Minibinder design against a Desulfatibacillum CheY-like protein

The target was a response regulator receiver domain protein (CheY-like) from Desulfatibacillum.

Target sequence: MALEWTVLIVDDEGPIRSSLSDFLEDDGFITIQADSAEEGLSVVKNNPEINAAVVDIRLPGEDGNAFILQAHAIRPDMKFIIYTGSTDYSLPASVRKAGVDPAQVLHKPLQDIATLTAAIRRALGETD

Starting binder sequence: SRLERLLKFLILLIKELLVPYRYFEAKGGPNEEDVEEFEKQFKKYIKAIIKALKEIIKEARKQ

Structure prediction before any mutation:
């Protein structure tokens, strides 16, 4: 009965990306993976069913901020969760205007993996 | 199972902890800012790993 959300995972570390996919699929999401901002953008263009993306900001080449801005331009209704190891990450004004608020920025390490699922569902409007 | 999920989470924490090492190796070693950030992150990961281990032990006692 519940909607099945499709979540794109953009992270250049294959083992981490695979672990996140497993956790999110266990929690009822459909997942698609990308290993770079460039691949992530191609996936967004080719997969209109994607509802949200979990994005690591530190990527080789173009960073996760650039991905978010370009993906938002293509699909304005798409939601983003930033999952970053950068302790001094400050949410850029341009990314905030793309619909990312501070509650959608998660810093590694999480204390409980359920925090990621909750953040995604909140961004998608499942909670008040 | 809950125990399996906790073990997988512990493994994720370890995988994340190792990421800076790979970045340092790829760029020919850490600079001073890299070392300072690594120390901060290492401390956070050790705390998270200890918490996860305590939760694993607690869950294992239920089984």
């Amino acid at each position: 009965m519940a909607l099945e959300w499709t979540v794109l995972i953009v992270d250049d570390e294959g083992p981490i990306r695979s672990s996140l996919s497993d956790f999110l699929e266990d929690d009822g999401f459909i997942t698609i993976q990308a290993d770079s901002a460039e691949e992530g953008l191609s996936v967004v263009k080719n997969n209109p069913e994607i509802n949200a993306a979990v994005v690591d900001i530190r990527l080789p080449g173009e960073d996760g901020n650039a991905f978010i801005l370009q993906a938002h331009a293509i699909r304005p209704d798409m939601k983003f969760i930033i999952y970053t190891g950068s302790t001094d990450y400050s949410l850029p004004a341009s990314v905030r205007k793309a619909g990312v608020d501070p509650a959608q920025v998660l810093h590694k390490p999480l204390q409980d993996i359920a925090t990621l699922t909750a953040a995604i569902r909140r961004a998608l409007g499942e909670t008040d | 199972s809950r125990l399996e999920r906790l073990l997988k989470f512990l493994i994720l924490l370890i995988k994340e902890l190792l990421v800076p090492y790979r970045y340092f190796e790829a760029k020919g070693g850490p600079n001073e800012e890299d070392v300072e950030e690594f120390e901060k992150q290492f401390k956070k990961y050790i705390k998270a790993i200890i918490k996860a281990l305590k939760e694993i032990i607690k869950e294992a006692r239920k089984q």

None of these binders was made or assayed; all structures and binding effects are predictions.

1. The first variant carried the binder mutations F9Q, K15L and Q41S. F9 had packed against target residues L110 to I113, K15 had hydrogen-bonded to target P15 and S19, and Q41 to the target backbone at G85 and K108. The variant was predicted to bind about as well as the starting design, which remained the parent sequence. Q9 hydrogen-bonded to the target backbone at L110 and I113, L15 rested on target P15, and S41 made no lasting contact. Gains and losses may have cancelled.

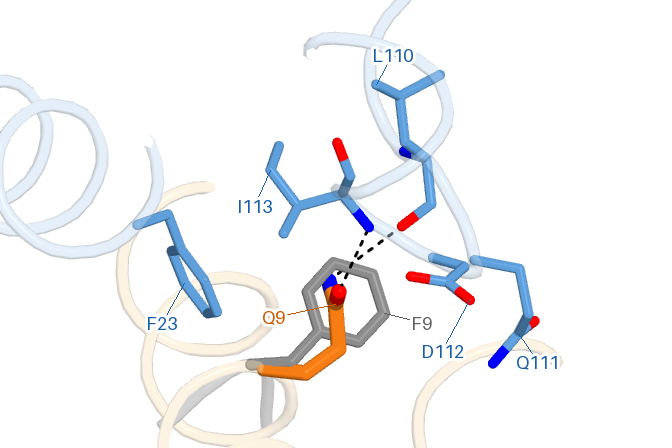
F9Q beside target F23 and L110 to I113, with the old side chain gray, the new one orange and target residues blue. Throughout, dashed lines are the polar contacts of just the one model drawn; the text follows the consensus of the predictions, so the two can differ.

2. K15I, E16V and E37D came next. K15 had contacted target P15 and S19, E16 had lain against target I16 and K108 while hydrogen-bonding to Y83, and E37 had formed a salt bridge with target R58. The prediction, in short: much worse binding. The variant could not be placed reliably on the target, so its contacts offered no explanation.

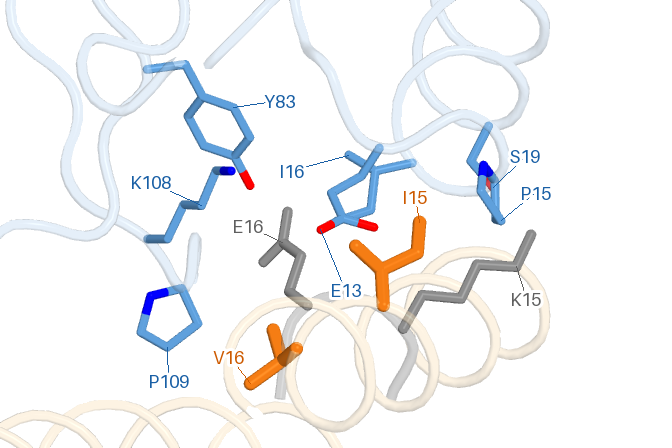
E16V and K15I overlaid on the parent's pose, near target P15, I16, S19, Y83 and K108.

3. V19A and Y23R changed the binder's first helix, where V19 had touched target E13 and Y23 had hydrogen-bonded to the backbone of target R58. The predicted effect on binding, judged against the parent sequence, was an improvement, and both mutations were carried forward. A19 still touched target E13, while R23 lay against target R58 despite their like charges. These contacts did not explain the gain.

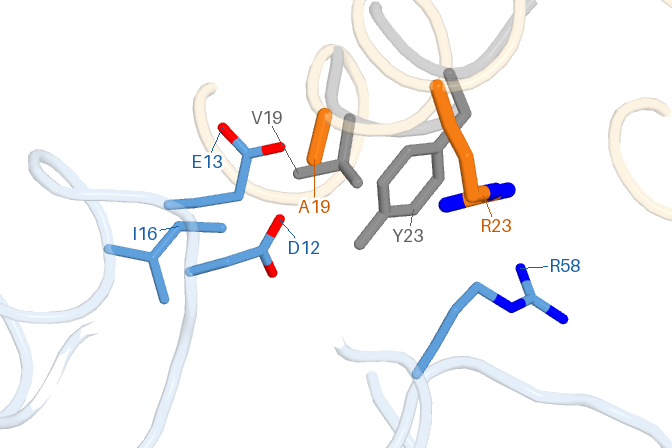
Y23R and V19A with target D12, E13, I16 and R58.

4. R5L and F9W replaced two residues that had packed against target F23. R5 had also paired with target D27, and F9 had covered target L110 to I113. Against the parent sequence, the variant was predicted to lose on binding. L5 reached more of the target but could not form the salt bridge, W9 lost target Q111, and binder L12 came away from target I16 and F23. The missing charge or the bulkier ring may have been responsible.

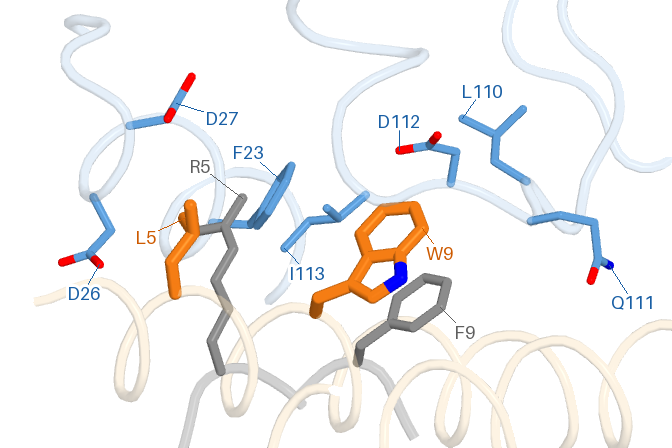
F9W and R5L with target F23, D26, D27 and L110 to I113.

5. E16D was combined with K44R and A48S. E16 had contacted target I16, Y83 and K108, while K44 and A48, on the second helix, had rested on target P109. The variant was expected to bind far less tightly than the parent sequence. D16 kept the hydrogen bond to target Y83 and formed a salt bridge with K108, but no longer reached I16. R44 and S48 added hydrogen bonds, and binder Q41 switched partners. The new polar contacts perhaps could not replace the longer glutamate's packing.

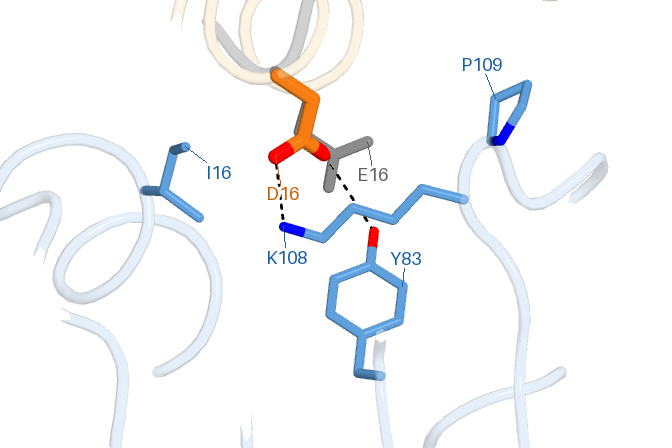
E16D with target I16, Y83, K108 and P109.

6. The next mutations were F9Y, E37L and K51F. F9 had sat against target F23 and L110 to I113, E37 had paired with target R58, and K51 had grazed target Q111. In brief, much worse binding was predicted. Y9 hydrogen-bonded to the backbone of target L110 but left Q111 and D112, L37 touched target T87, and F51 touched target Q111. Reduced packing at position 9 and the lost salt bridge at 37 were both plausible costs.

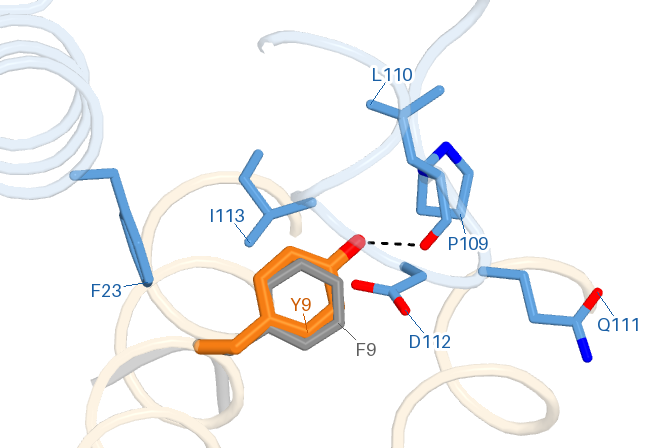
F9Y with target F23 and P109 to I113.

7. E16Q and A48G altered the glutamate bonded to target Y83 and the alanine resting on target P109. The computed effect on binding was a large reduction from the parent sequence. Q16 kept the same partners, G48 had no stable contact, and binder F9 lost target L110. Removing a negative charge beside target K108 may have mattered, as may glycine's tendency to loosen a helix.

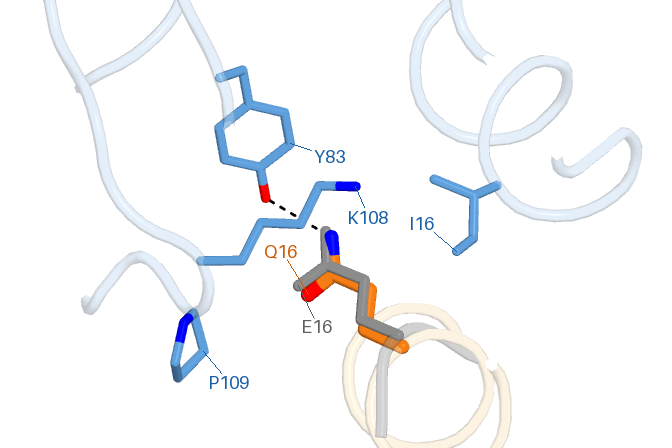
E16Q with target I16, Y83, K108 and P109.

8. K15L returned, now with E33K and K40D. K15 had hydrogen-bonded to target P15 and S19, whereas E33 and K40 had no lasting target contacts. Against the parent sequence, this variant was predicted to win on binding, and all three mutations were kept. L15 lay on target P15, K33 stayed out of contact, and D40 brushed target T87. Binder E37 gained a hydrogen bond to that threonine, though it also came near the like-charged target D88. Leucine plausibly suited the nonpolar proline ring, but no mutation could be credited alone.

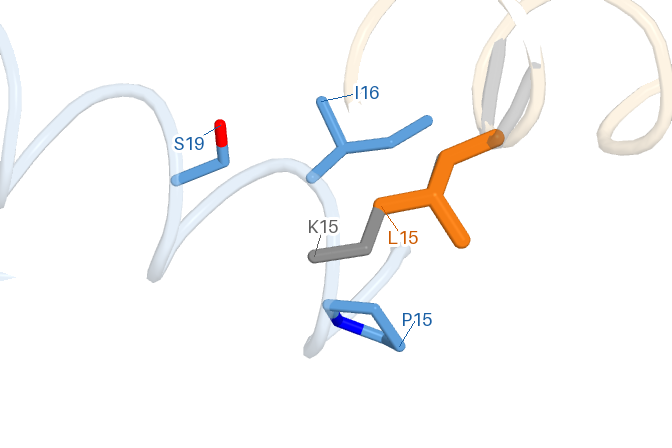
K15L with target P15, I16 and S19.

9. E37Q, K44Q and A48E all fell on the second helix. E37 had paired with target R58 and hydrogen-bonded to the backbone and side chain of T87, while K44 and A48 had touched target P109. The variant was expected to bind less tightly than the parent sequence. Q44 and E48 stayed on target P109, with E48 also reaching Q111, but Q37 only grazed target T87 and D88. Losing the bonds at position 37 was a likely cost.

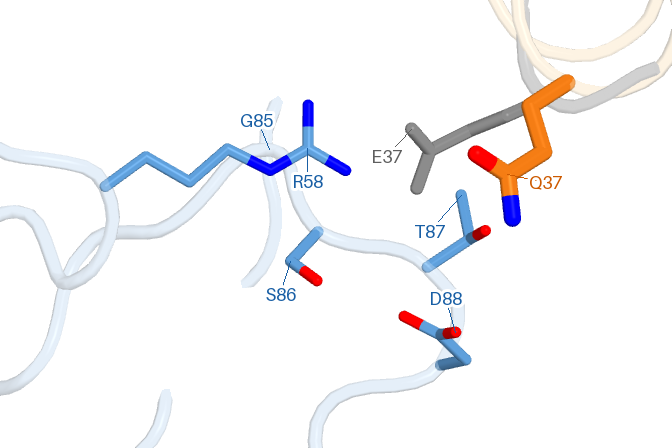
E37Q with target R58 and G85 to D88.

10. A48E was next joined by E36K and E55K. Of the old residues, only A48 had a steady partner, target P109. The short version of the prediction: little or no change, so the parent sequence stood. E48 lay against target P109 and Q111, K55 brushed target Q111, and K36 remained free. Glutamate at 48 seemed tolerable here, although the lysines may have masked a cost.

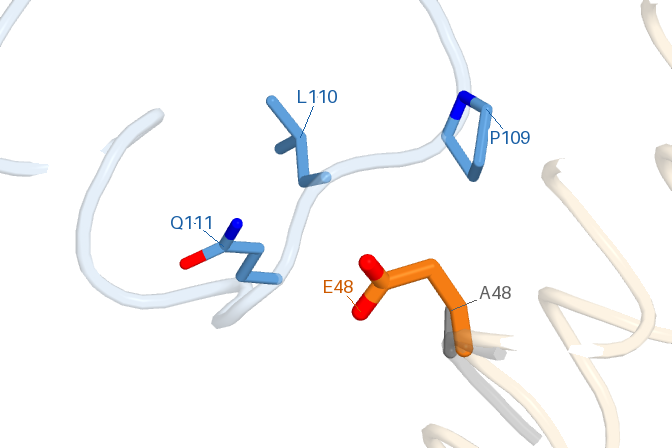
A48E with target P109, L110 and Q111.

11. E37Q and A48E were then tried as a pair. E37 had held target R58 and T87, and A48 had touched target P109. The modelled effect on binding, relative to the parent sequence, was a reduction. Q37 made only glancing contacts, E48 added target Q111, and binder L12 lost target I16. This echoed variant 9 and suggested that K44Q was not needed for that loss.

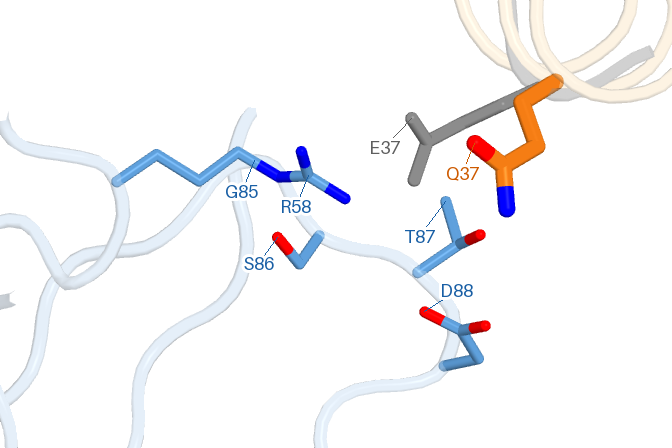
E37Q beside target R58, T87 and D88.

12. A19Y, R22N and Q41T followed. A19 had touched target E13, R22 had formed a salt bridge with it, and Q41 had spanned target T87 and the K108 backbone. Against the parent sequence, the variant was predicted to lose heavily. Y19 gained a hydrogen bond to target D12, but N22 and T41 hardly reached the target, and binder R23 stopped packing against target R58. The shorter side chains probably could not bridge the gap, and tyrosine may have been too bulky.

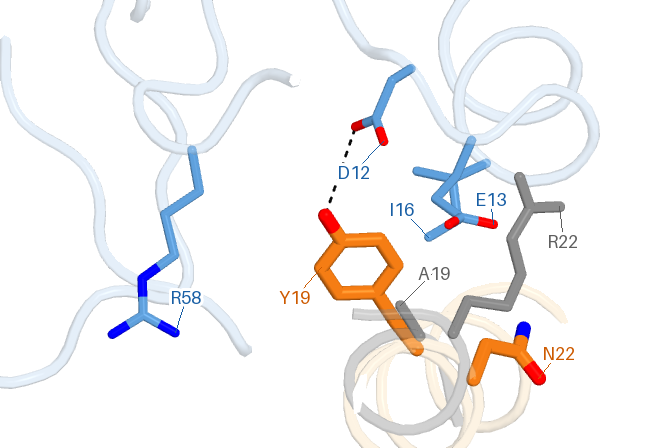
A19Y and R22N with target D12, E13, I16 and R58.

13. A19K and R22A replaced the same two partners of target E13, while Y45V removed a ring that had lain on target K108 and P109. The variant was expected to bind much less tightly than the parent sequence. K19 formed salt bridges with target D11, D12 and D56, but sat near the positive K108. A22 lost contact, V45 kept only target P109, and binder E37 lost its hydrogen bonds to target T87. The new salt bridges apparently did not offset these losses.

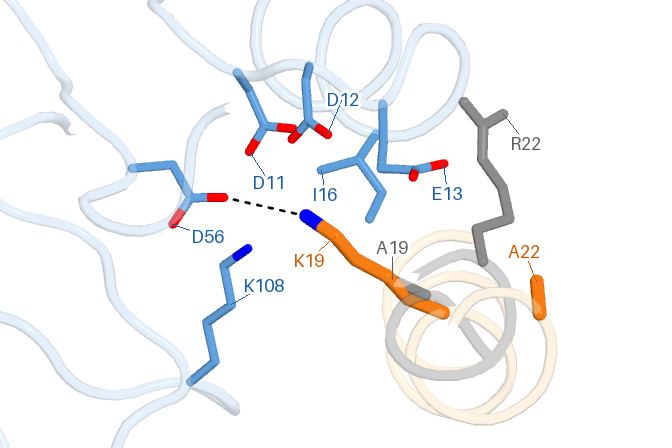
A19K and R22A with target D11, D12, E13, D56 and K108.

14. G29N, in the binder's loop, was paired with A48E. G29 had no regular target partner, and A48 had rested on target P109. In short, worse binding was predicted. N29 stayed clear of the target and E48 again reached target Q111, while binder L12 lost target I16 and binder E37 lost its bond to the target T87 backbone. Either mutation might have shifted how the helices sat.

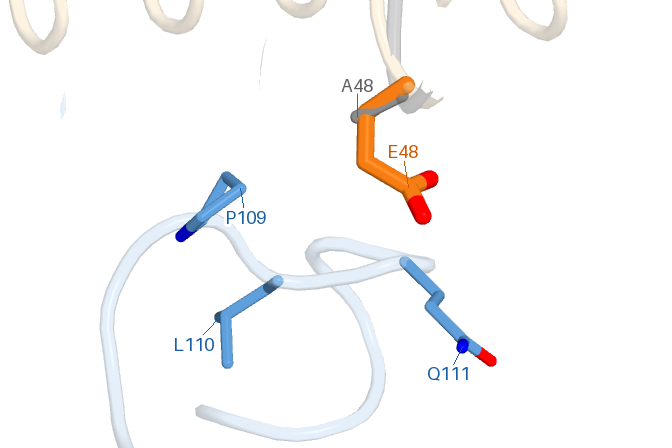
A48E beside target P109, L110 and Q111.

15. K47I and I57K changed two second-helix residues with no persistent target contact. The predicted effect on binding was about neutral, and the parent sequence was retained. Neither new side chain engaged the target, which probably explained the tolerance.

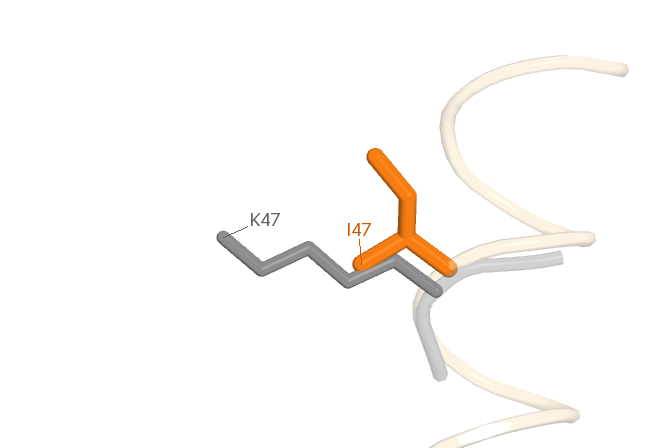
K47I, with no target residue near enough to be drawn.

16. A19H and E37Q replaced the alanine touching target E13 and the glutamate holding target R58 and T87. Against the parent sequence, the pair was predicted to lose by a wide margin. H19 still touched target E13, while Q37 merely skimmed target T87 and D88. The drop exceeded those of the other E37Q variants, hinting that a large residue at 19 added a cost, though its contacts did not show why.

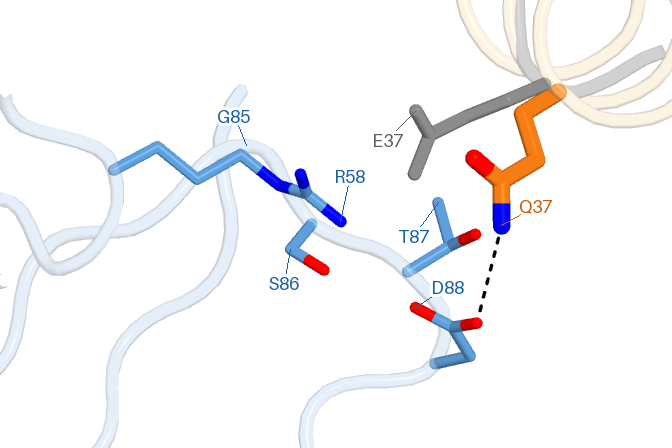
E37Q near target R58 and G85 to D88.

17. E16P and A48K were made together. E16 had engaged target I16, Y83 and K108, and A48 had met target P109. The variant was expected to bind far more weakly than the parent sequence. No dependable bound structure emerged. Proline may have distorted the first helix as well as removing the glutamate, but the lysine's share was unknown.

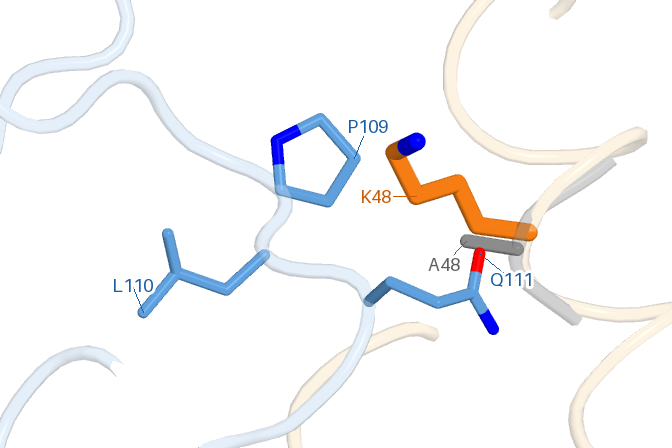
A48K with target P109, L110 and Q111.

18. F9I, E37W and A48T spanned both helices. F9 had covered target F23 and L110 to I113, E37 had bonded to target R58 and T87, and A48 had touched target P109. The prediction, briefly: worse binding. I9 kept only target F23 and D112, W37 moved to target G85, and T48 added target Q111. Binder Q41 lost its contacts, while binder R23 gained salt bridges with target D12 and D56, perhaps a partial compensation.

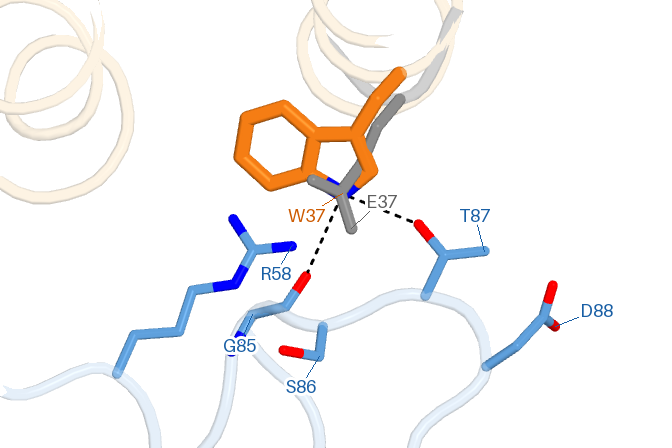
E37W with target R58 and G85 to D88.

19. R5M, F9Y and R23N all lay on the first helix. R5 had paired with target D27, F9 had covered target F23 and L110 to I113, and R23 had leaned on target R58. The computed effect on binding, judged against the parent sequence, was a large reduction. M5 touched only target F23, Y9 contacted only target L110 and I113, N23 had no steady partner, and binder E37 lost its hold on target T87. These scattered losses probably added up.

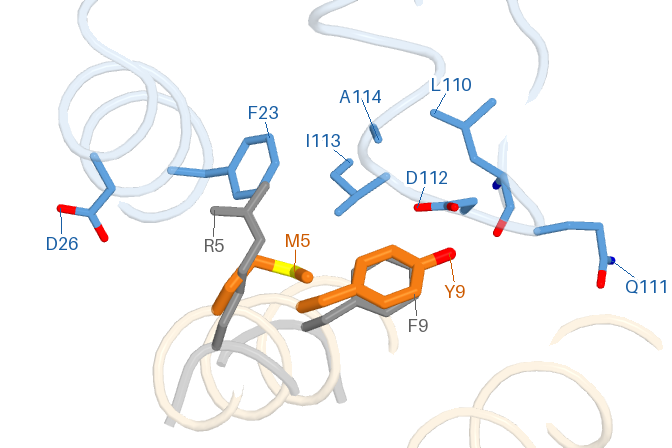
F9Y and R5M with target F23, D26 and L110 to A114.

The best design overall was variant 8, which differed from the start by K15L, V19A, Y23R, E33K and K40D. It was predicted to bind better than the starting binder, and its interface was modelled with confidence.

Final binder sequence: SRLERLLKFLILLILELLAPYRRFEAKGGPNEKDVEEFEDQFKKYIKAIIKALKEIIKEARKQ

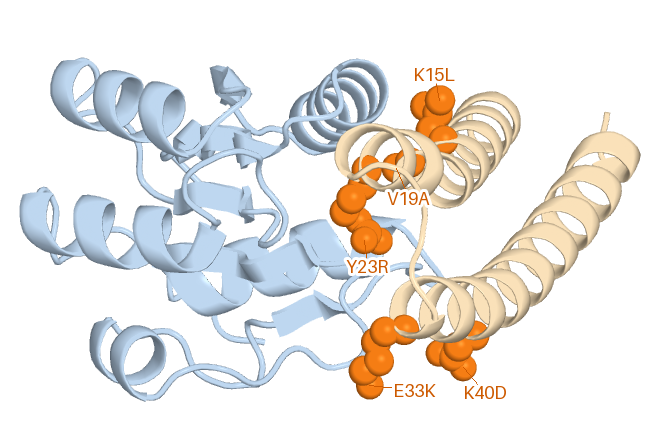
The final complex, with the target pale blue, the binder pale orange and side chains that differ from the start as orange spheres.

Because mutations always came in groups, the preferences at single positions are inferences. On the binder's first helix, the predictions favored phenylalanine at 9 against target F23 and L110 to I113, flanked by arginine at 5 for target D27 and leucine at 12 for target I16 and F23. They favored glutamate at 16 beside target Y83 and K108, and every variant that replaced it fared far worse. The best combination also had leucine at 15 on target P15, a small residue at 19 and arginine at 22 for target E13, and arginine at 23 against target R58.

On the second helix, the predictions favored glutamate at 37 for target R58 and T87, with binder Q41 reaching the target backbone and binder K44, Y45 and A48 gathered around target P109. They disfavored variants that removed the acid at 16 or 37, shortened residue 16 or 22, enlarged residue 19, or put tyrosine, tryptophan or isoleucine at 9. Extra hydrogen bonds and salt bridges generally did not improve predicted binding when they came at the expense of these contacts.